# Changing an antibody against an ArsR-type helix-turn-helix protein

The target is an HTH ArsR-type domain-containing protein from unclassified Candidatus Saccharibacteria: MGEIQDIFYSLSDNSRLQIVQLLEQYENISVGELADALSLSSAAISQHMRMLEYAGVVRKERHGQRTCYQLQTQNPFIQDVLAIIHNSQIIYG

The starting binder is an antibody Fv: VH: EVQLQQSGAELVRPGALVKLSCKASGFTIINYTVHWVKQRPEQGLEWIGWILPSTGATIYDPRFRGKASITADTSSNTAYLQLSSLTSEDAAVYYCATVRRYLGGRDDYWGQGTTLTVSA VL: DIQMTQSPSSLFASLGGKVTITCKASQDIYKYLAWFQHKPGKGPRLLIHYTSRLQPGIPSRFSGSGSGRDYSFSISNLEPEDIATYYCLQDSALWTFGGGTKLEIK

The two are predicted to dock like this:
Amino acid sequence: MGEIQDIFYSLSDNSRLQIVQLLEQYENISVGELADALSLSSAAISQHMRMLEYAGVVRKERHGQRTCYQLQTQNPFIQDVLAIIHNSQIIYG
Amino acid sequence: EVQLQQSGAELVRPGALVKLSCKASGFTIINYTVHWVKQRPEQGLEWIGWILPSTGATIYDPRFRGKASITADTSSNTAYLQLSSLTSEDAAVYYCATVRRYLGGRDDYWGQGTTLTVSA
Amino acid sequence: DIQMTQSPSSLFASLGGKVTITCKASQDIYKYLAWFQHKPGKGPRLLIHYTSRLQPGIPSRFSGSGSGRDYSFSISNLEPEDIATYYCLQDSALWTFGGGTKLEIK
């Protein structure tokens, strides 16, 4: 129960929902590119990524000198959450 | 049927502003990245930038910052490319593309292109 | 920014033959490399993404390979419909096209 609660809590923020959608489209997007794309500071993005990482939504990965984050899509629950996000955008968008 | 329909050819004067459109049918653009690509005669393809309409996020190639503005209207299922302060260097064919990545796959749809001519 | 060097810029080949086109990136692109076909009067057509994954409906005579900075694309059993310009694309969050290869068939 607590693990599921942590996931939902981590996603109860507009910026974090936007980050998750961008991570789905660009597996190797960097913190700097996320900051640019969303017009947020790199510090704000890093804080959001830390919250998503603690909840198990993302994992950190290095691509050379760049730090990137990957969605934990090997977890079927994360896949289900992504599908809910996509369906809500289609219905209400 | 699935398609991207781009607006018709444009003839504009130097210094003017133009807004090109890219309308999707058969799918909704809200969860697709929408890209714009420029092709000048005798030159290859140049990427301008993209928008992800569900988030409003945009990224531009640095060469097009201040020149190009990409927007989307999900209610009309249409994306736009605005080009300002037009010069002869902006005369080209402009393509839009919608891209969605998913596990193990990728959907790409490309428009037919819009020819932009800048008269001296 | 990532630079993509595509070779050759043009090719002449025979029907039924095989051609190979290469792209070299200025840095590791982690297999985020696509190949497009472009014919006059039409939009570009995606053939291959993620180095080697054929799009649905693309014949298996088209192939791609590579890793790191070095990528290649091949067409075997060339047919007249393959006359086109081909582009590689590094397609991370920032896109970079190669210079293109114009294929002519004698």
């Amino acid at each position: 129960m607590g693990e599921i609660q942590d996931i939902f809590y981590s996603l109860s923020d507009n910026s974090r929902l936007q980050i998750v959608q961008l991570l789905e489209q660009y597996e190797n997007i960097s913190v700097g590119e996320l900051a640019d794309a969303l017009s947020l500071s790199s510090a704000a993005i890093s804080q959001h990524m830390r919250m998503l990482e603690y909840a198990g939504v993302v994992r950190k990965e290095r691509h050379g000198q760049r730090t990137c984050y990957q969605l934990q899509t090997q977890n079927p629950f994360i896949q289900d959450v992504l599908a809910i996000i996509h369906n809500s955008q289609i219905i209400y968008g | 049927e699935v398609q991207l329909q781009q607006s018709g050819a444009e003839l504009v004067r130097p210094g003017a502003l133009v807004k090109l459109s890219c309308k999707a049918s058969g799918f909704t653009i809200i969860n697709y990245t929408v890209h714009w690509v420029k092709q000048r005669p005798e030159q290859g393809l140049e990427w301008i930038g993209w928008i992800l309409p569900s988030t409003g996020a945009t990224i531009y190639d640095p060469r097009f910052r201040g020149k190009a503005s990409i927007t989307a209207d999900t209610s009309s299922n249409t994306a736009y490319l605005q080009l300002s302060s037009l010069t002869s260097e902006d005369a080209a064919v402009y393509y839009c593309a919608t891209v969605r990545r998913y596990l193990g796959g990728r959907d790409d749809y490309w428009g037919q292109g819009t020819t932009l001519t800048v008269s001296a | 920014d990532i630079q993509m060097t595509q070779s050759p810029s043009s090719l002449f080949a025979s029907l039924g033959g095989k051609v190979t086109i290469t792209c070299k990136a200025s840095q590791d692109i982690y297999k985020y490399l696509a190949w497009f076909q472009h014919k006059p009067g039409k939009g570009p057509r995606l053939l291959i993404h993620y180095t080697s994954r054929l799009q649905p409906g693309i014949p298996s005579r088209f192939s791609g390979s590579g890793s790191g900075r070095d990528y290649s694309f091949s067409i075997s059993n060339l047919e007249p419909e393959d006359i086109a310009t081909y582009y590689c694309l590094q397609d991370s969050a920032l896109w970079t096209f190669g210079g293109g290869t114009k294929l002519e068939i004698k």

Numbering runs sequentially along each chain. All structures and binding effects here are computed, not measured.

The site centres on the target's helix from Gln18 to Gln25 and the following loop, which carries Tyr26. Helices bearing Ala37 and His86 also contribute. Each trial is compared with the baseline, the best design so far.

## Trial 1: heavy-chain Ile30Thr + Arg100Ser + light-chain Ser92Tyr

Problem: Is this version a better binder than the baseline?

Solution: No, it is predicted to be poorer. Heavy-chain Ile30 rests against target Gln89 and Gly93, and Arg100 hydrogen-bonds to target His86. Both shrink, while light-chain position 92 gains a bulky ring. No reliable pose emerges to separate their effects.

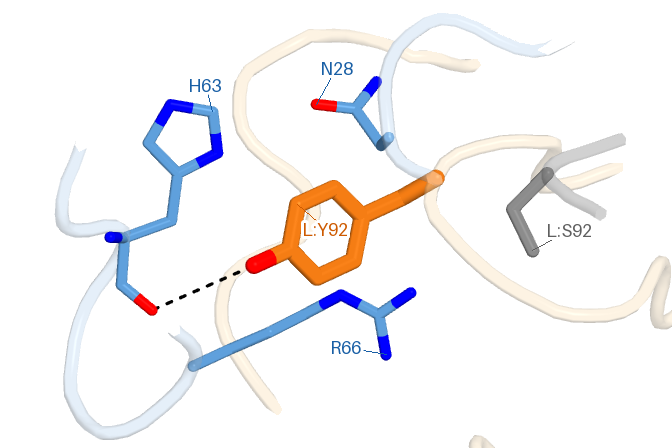
Light-chain Ser92Tyr near target Asn28, His63 and Arg66, with the old side chain gray, the new one orange and target residues blue. These views use one predicted model apiece and draw its polar contacts as dashes; the text counts only contacts that most of the models share.

## Trial 2: heavy-chain Ile30Thr + Arg100Gln + light-chain Asp91Glu

Problem: Do these changes sacrifice binding strength?

Solution: Yes, a great deal of predicted strength. Glutamine can hydrogen-bond but lacks arginine's reach and charge, and light-chain Asp91 has no stable target contact to lose. The placement is too uncertain to reveal a cause.

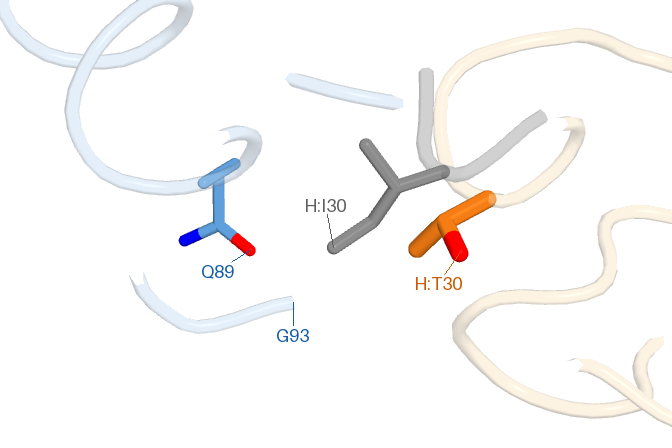
Heavy-chain Ile30Thr beside target Gln89 and Gly93.

## Trial 3: heavy-chain Ile29Asp + Leu52Tyr

Problem: How would you describe the impact on binding?

Solution: Strongly negative in the prediction, with no convincing pose. Leu52 lies against target Gln21 and Leu22. Ile29 makes no lasting target contact, but may support CDR-H1 from within, a role that would suit a charged aspartate poorly.

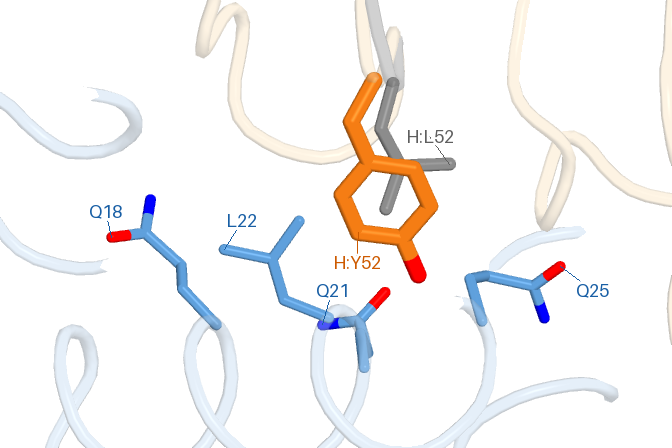
Heavy-chain Leu52Tyr laid onto the earlier design's pose, with target Gln18, Gln21, Leu22 and Gln25.

## Trial 4: light-chain Tyr32Thr + Ser92Ala

Problem: Should we expect binding to stay intact or change?

Solution: Expect it to become much worse. Tyr32 hydrogen-bonds to target Glu27 and leans on Asn28, whereas Ser92 only grazes the target. Losing the ring's reach is the likelier cause, though no dependable pose confirms this.

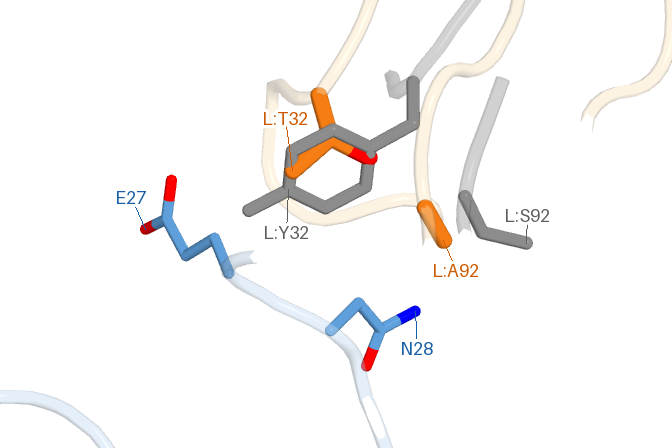
Light-chain Tyr32Thr and Ser92Ala near target Glu27 and Asn28.

## Trial 5: heavy-chain Ala57Arg + Arg101Met

Problem: Is this pair an upgrade for binding?

Solution: No, it is a large predicted downgrade, and the placement is uncertain. Ala57 nestles against target Leu22 and Ala37, where arginine may not fit. Methionine also removes the polar side chain from position 101, which hydrogen-bonds to target Gln25.

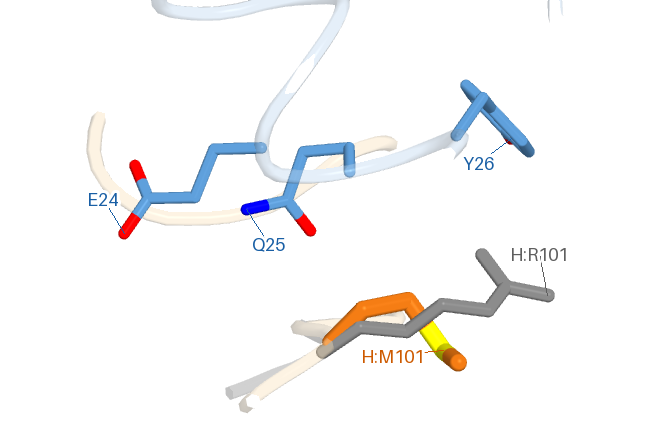
Heavy-chain Arg101Met laid onto the earlier design's pose, with target Glu24, Gln25 and Tyr26.

## Trial 6: heavy-chain Ile30Thr + Ile59Trp + light-chain Tyr30Trp

Problem: Does this version bind better than the baseline?

Solution: No, it is modelled as far poorer, without a trustworthy pose. Heavy-chain Ile59 touches target Ala37, while light-chain Tyr30 meets target His63 and hydrogen-bonds to the Gly64 backbone. Either tryptophan could crowd its site, and Ile30Thr may contribute.

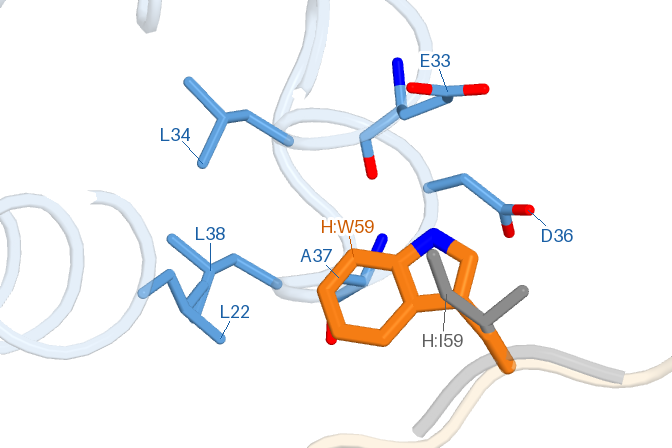
Heavy-chain Ile59Trp laid onto the earlier design's pose, with target Glu33, Asp36, Ala37 and Leu38.

## Trial 7: heavy-chain Thr58Ile

Problem: Does Thr58Ile sacrifice binding strength?

Solution: No, predicted strength improves. Both residues make the same backbone-to-backbone hydrogen bond with target Ala37, so the contacts do not explain the gain. Thr58Ile joins the baseline.

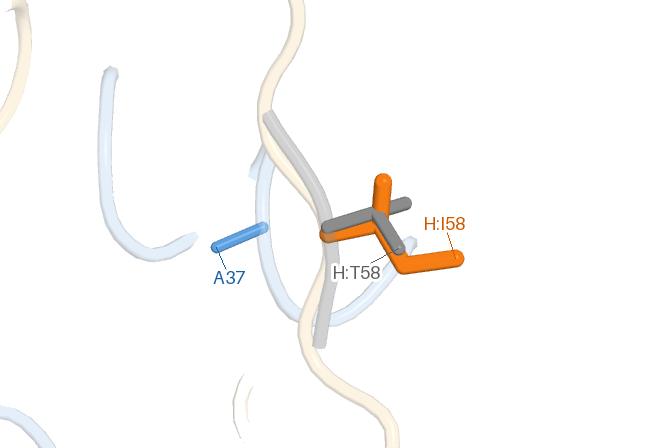
Heavy-chain Thr58Ile beside target Ala37.

## Trial 8: heavy-chain Leu52Tyr + Thr55Ile + Arg101Asn

Problem: What impact do these changes have on binding?

Solution: Negligible, the prediction suggests. Tyr52 extends its packing to target Gln25. Ile55 gives up a hydrogen bond to target Gln18 and swaps contact with Gln21 for nonpolar Leu22. Asn101 preserves the bonds to target Gln25, but CDR-H1 loosens around target His86 and Gln89. Gains and losses may cancel, and the baseline stays.

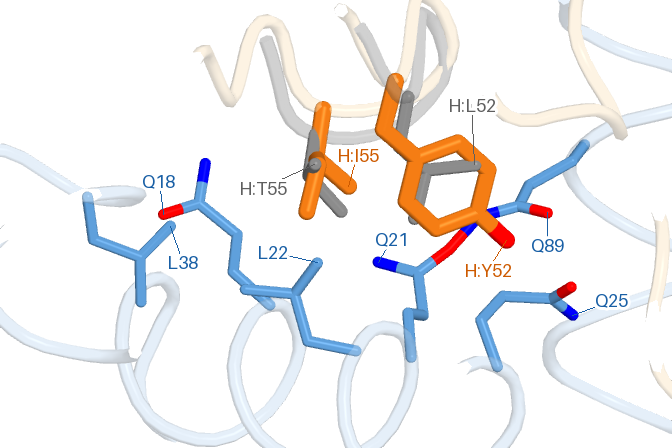
Heavy-chain Thr55Ile and Leu52Tyr near target Gln18, Gln21, Leu22 and Gln25.

## Trial 9: heavy-chain Ile30Thr + Ser54Leu + Arg100Ser

Problem: Should these changes leave binding intact?

Solution: No, expect a steep decline. Leucine cannot reproduce Ser54's side-chain hydrogen bond to target Gln21, and the other changes shorten residues facing target Gln89 and His86. With no credible pose, the blame cannot be divided.

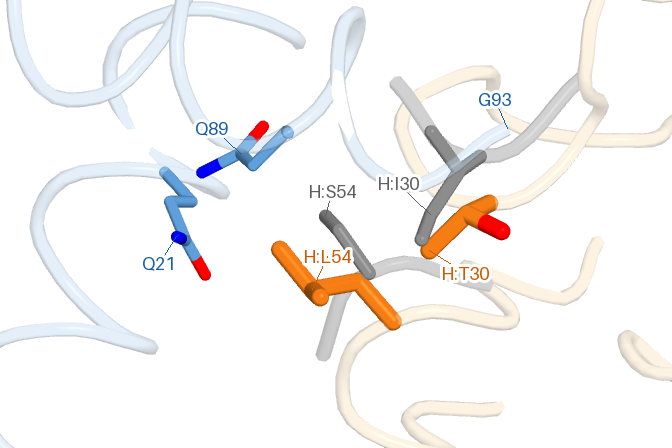
Heavy-chain Ser54Leu and Ile30Thr near target Gln21, Gln89 and Gly93.

## Trial 10: heavy-chain Arg101Asn

Problem: Is Arg101Asn an upgrade for binding?

Solution: No, alone it is a large computed downgrade. Asparagine is shorter and uncharged, yet keeps the hydrogen bonds and packing with target Gln25. The contacts leave this loss unexplained.

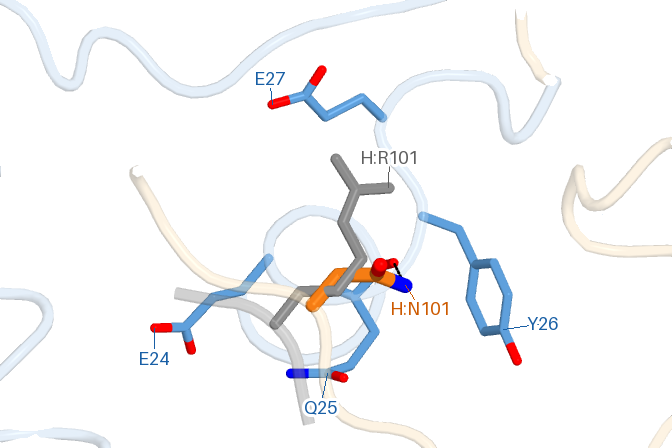
Heavy-chain Arg101Asn beside target Glu24, Gln25, Tyr26 and Glu27.

## Trial 11: heavy-chain Leu52Tyr + Arg101Asn

Problem: Is this version the better binder?

Solution: No, it is predicted to be poorer, though less so than Arg101Asn alone. Tyr52 again reaches target Gln25, and heavy-chain Thr33 gains a hydrogen bond to target Tyr26 as Trp50 loses one. Trial 8 differs only by Thr55Ile and breaks even, suggesting that isoleucine helps in this setting.

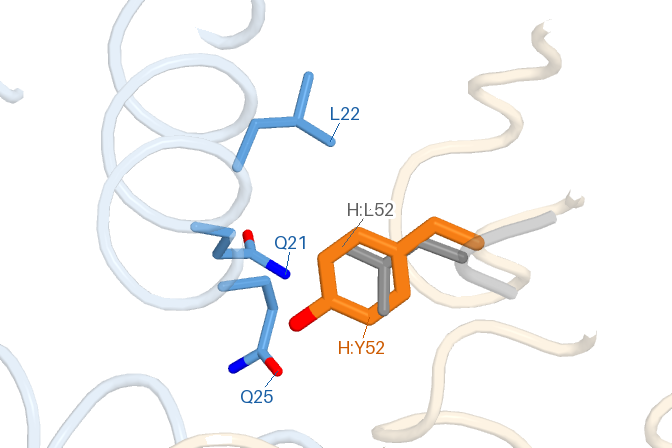
Heavy-chain Leu52Tyr against target Gln21, Leu22 and Gln25.

## Trial 12: heavy-chain Tyr102Leu + light-chain Tyr30Asn

Problem: Do these changes cost binding strength?

Solution: Yes, predicted strength falls sharply, and no clear pose forms. Heavy-chain Tyr102 has no consistent target contact here. Light-chain Tyr30 spans target His63 and Gly64, which asparagine is probably too short to do.

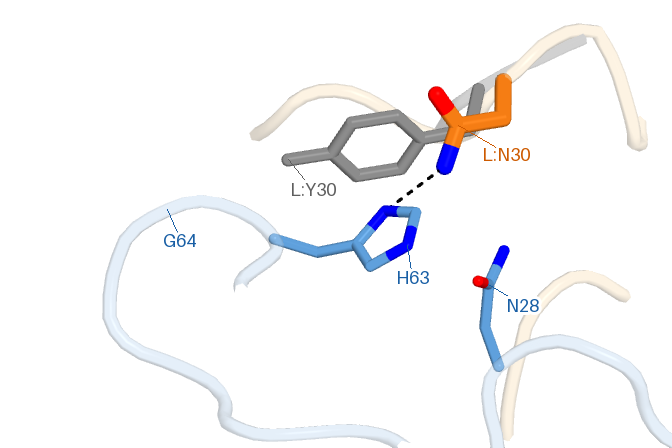
Light-chain Tyr30Asn near target Asn28, His63 and Gly64.

## Trial 13: light-chain Ser92Gln

Problem: How would you describe the impact of Ser92Gln?

Solution: Negative, according to the prediction. Serine only brushes target Tyr26 and Asn28, whereas glutamine packs against Asn28 and hydrogen-bonds to it. The added contact does not explain the loss, though immobilising a flexible polar side chain can cost more than its bond repays.

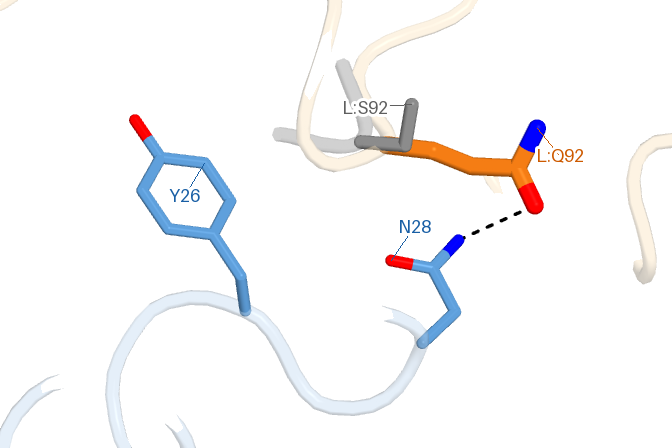
Light-chain Ser92Gln beside target Tyr26 and Asn28.

## Trial 14: heavy-chain Arg101Asn + Leu103Phe + Gly105Asp

Problem: Should we expect binding to stay intact or change?

Solution: Expect a change for the better. Leu103 hardly reaches the target, but Phe103 settles against target Gln79 and Leu82. Asn101 keeps its bonds to target Gln25, and Asp105 makes no stable contact. Nearby, heavy-chain Tyr102 now meets target Glu24 and His86, while Arg100 loses its hydrogen bond to His86.

Broader CDR-H3 packing plausibly explains the gain, although Phe103 is never tested alone. All three changes carry forward.

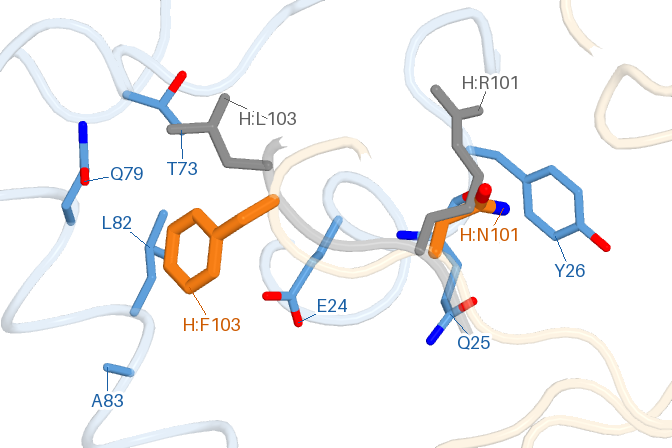
Heavy-chain Arg101Asn and Leu103Phe with target Glu24, Gln25, Gln79 and Leu82.

## Trial 15: heavy-chain Thr55Ile + Val99Arg

Problem: Is this pair an upgrade over the baseline?

Solution: Yes, it is a predicted upgrade. Ile55 again trades a hydrogen bond for nonpolar contact with target Leu22. Val99 only skims target Gln25, whereas the longer Arg99 bonds to its backbone and lies against Tyr26. Heavy-chain Asn101 shifts one bond to the backbone of target Glu24. Either change could contribute, and both enter the baseline.

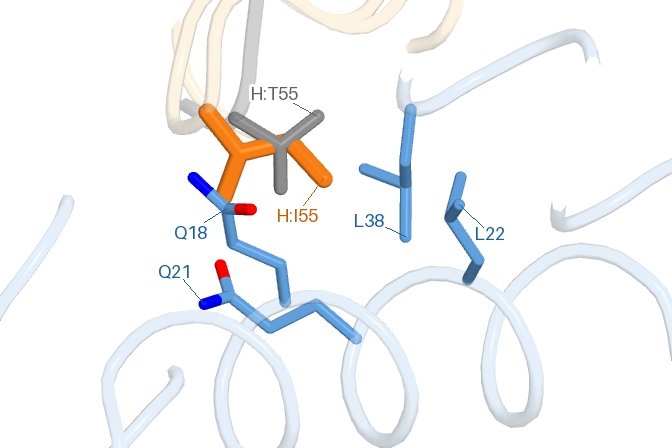
Heavy-chain Thr55Ile near target Gln18, Gln21, Leu22 and Leu38.

## Trial 16: heavy-chain Ile55Met + Arg100Ile

Problem: Is this version a better binder than the baseline?

Solution: No, it is computed to be far poorer. Met55 keeps its contacts and adds target Gln21, but Ile100 no longer holds target His86. Heavy-chain Asn31 and Thr33 also lose hydrogen bonds to target Gln25 and Tyr26. Arginine's removal is a plausible cause, though not isolated.

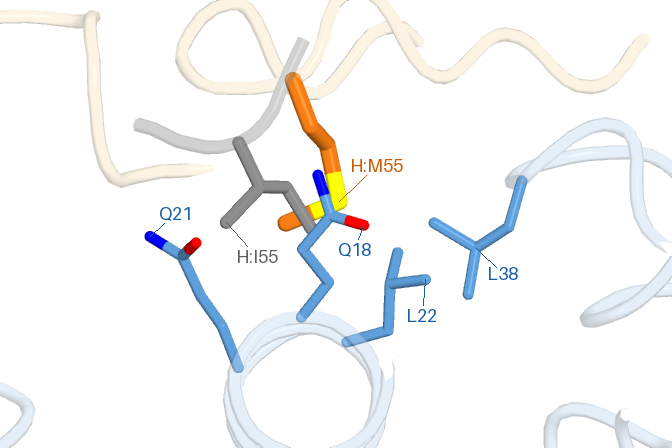
Heavy-chain Ile55Met near target Gln18, Gln21, Leu22 and Leu38.

## Trial 17: heavy-chain Ser54Thr + Tyr102Trp + Phe103Trp

Problem: Do these changes sacrifice binding strength?

Solution: Yes, heavily, in the prediction. Thr54 loses the hydrogen bond to target Gln21. Trp102 adds contact with target Ala83, but Trp103 loses Thr73 and Leu82. Heavy-chain Arg99 also lets go of target Gln25 and Tyr26, suggesting that the larger rings displace CDR-H3.

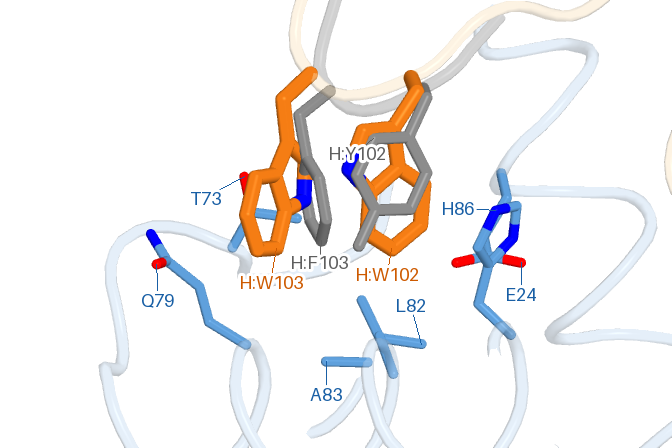
Heavy-chain Tyr102Trp and Phe103Trp near target Glu24, Thr73, Gln79, Leu82, Ala83 and His86.

## What this target wants

The best design comes from trial 15 and carries heavy-chain Thr55Ile + Thr58Ile + Val99Arg + Arg101Asn + Leu103Phe + Gly105Asp. It is predicted to bind far better than the start, with a confidently modelled interface.

Its sequence is: VH: EVQLQQSGAELVRPGALVKLSCKASGFTIINYTVHWVKQRPEQGLEWIGWILPSIGAIIYDPRFRGKASITADTSSNTAYLQLSSLTSEDAAVYYCATRRNYFGDRDDYWGQGTTLTVSA VL: DIQMTQSPSSLFASLGGKVTITCKASQDIYKYLAWFQHKPGKGPRLLIHYTSRLQPGIPSRFSGSGSGRDYSFSISNLEPEDIATYYCLQDSALWTFGGGTKLEIK

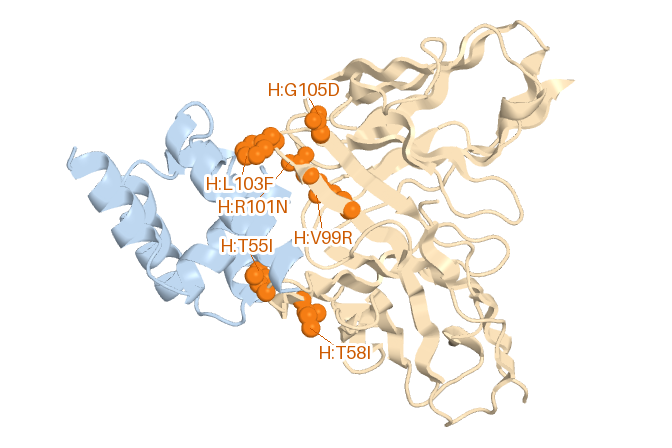
The final complex, with the target pale blue, the binder pale orange and side chains that differ from the start as orange spheres.

The predictions favor surrounding target Gln25 and Tyr26 with hydrogen-bonding partners, here heavy-chain Asn31, Thr33, His35, Arg99 and Asn101. Target Leu22 and Ala37 suit nonpolar neighbours: heavy-chain Trp50, Leu52, Ile55, Ala57 and Ile59. Isoleucine is also favored at heavy-chain 58, and a small polar serine at 54 serves target Gln21.

Along the target's Gln79 to Gln89 stretch, the favored design offers heavy-chain Phe103, Tyr102, the long Arg100 and Ile30. Light-chain Tyr30 and Tyr32 provide aromatic reach to target His63 and Asn28.

The predictions argue against heavy-chain Arg101Asn alone and light-chain Ser92Gln. More tentatively, since these changes come only in combinations, they discourage shortening heavy-chain Arg100, replacing heavy-chain Ser54 or light-chain Tyr30 and Tyr32, and enlarging interface residues to tryptophan.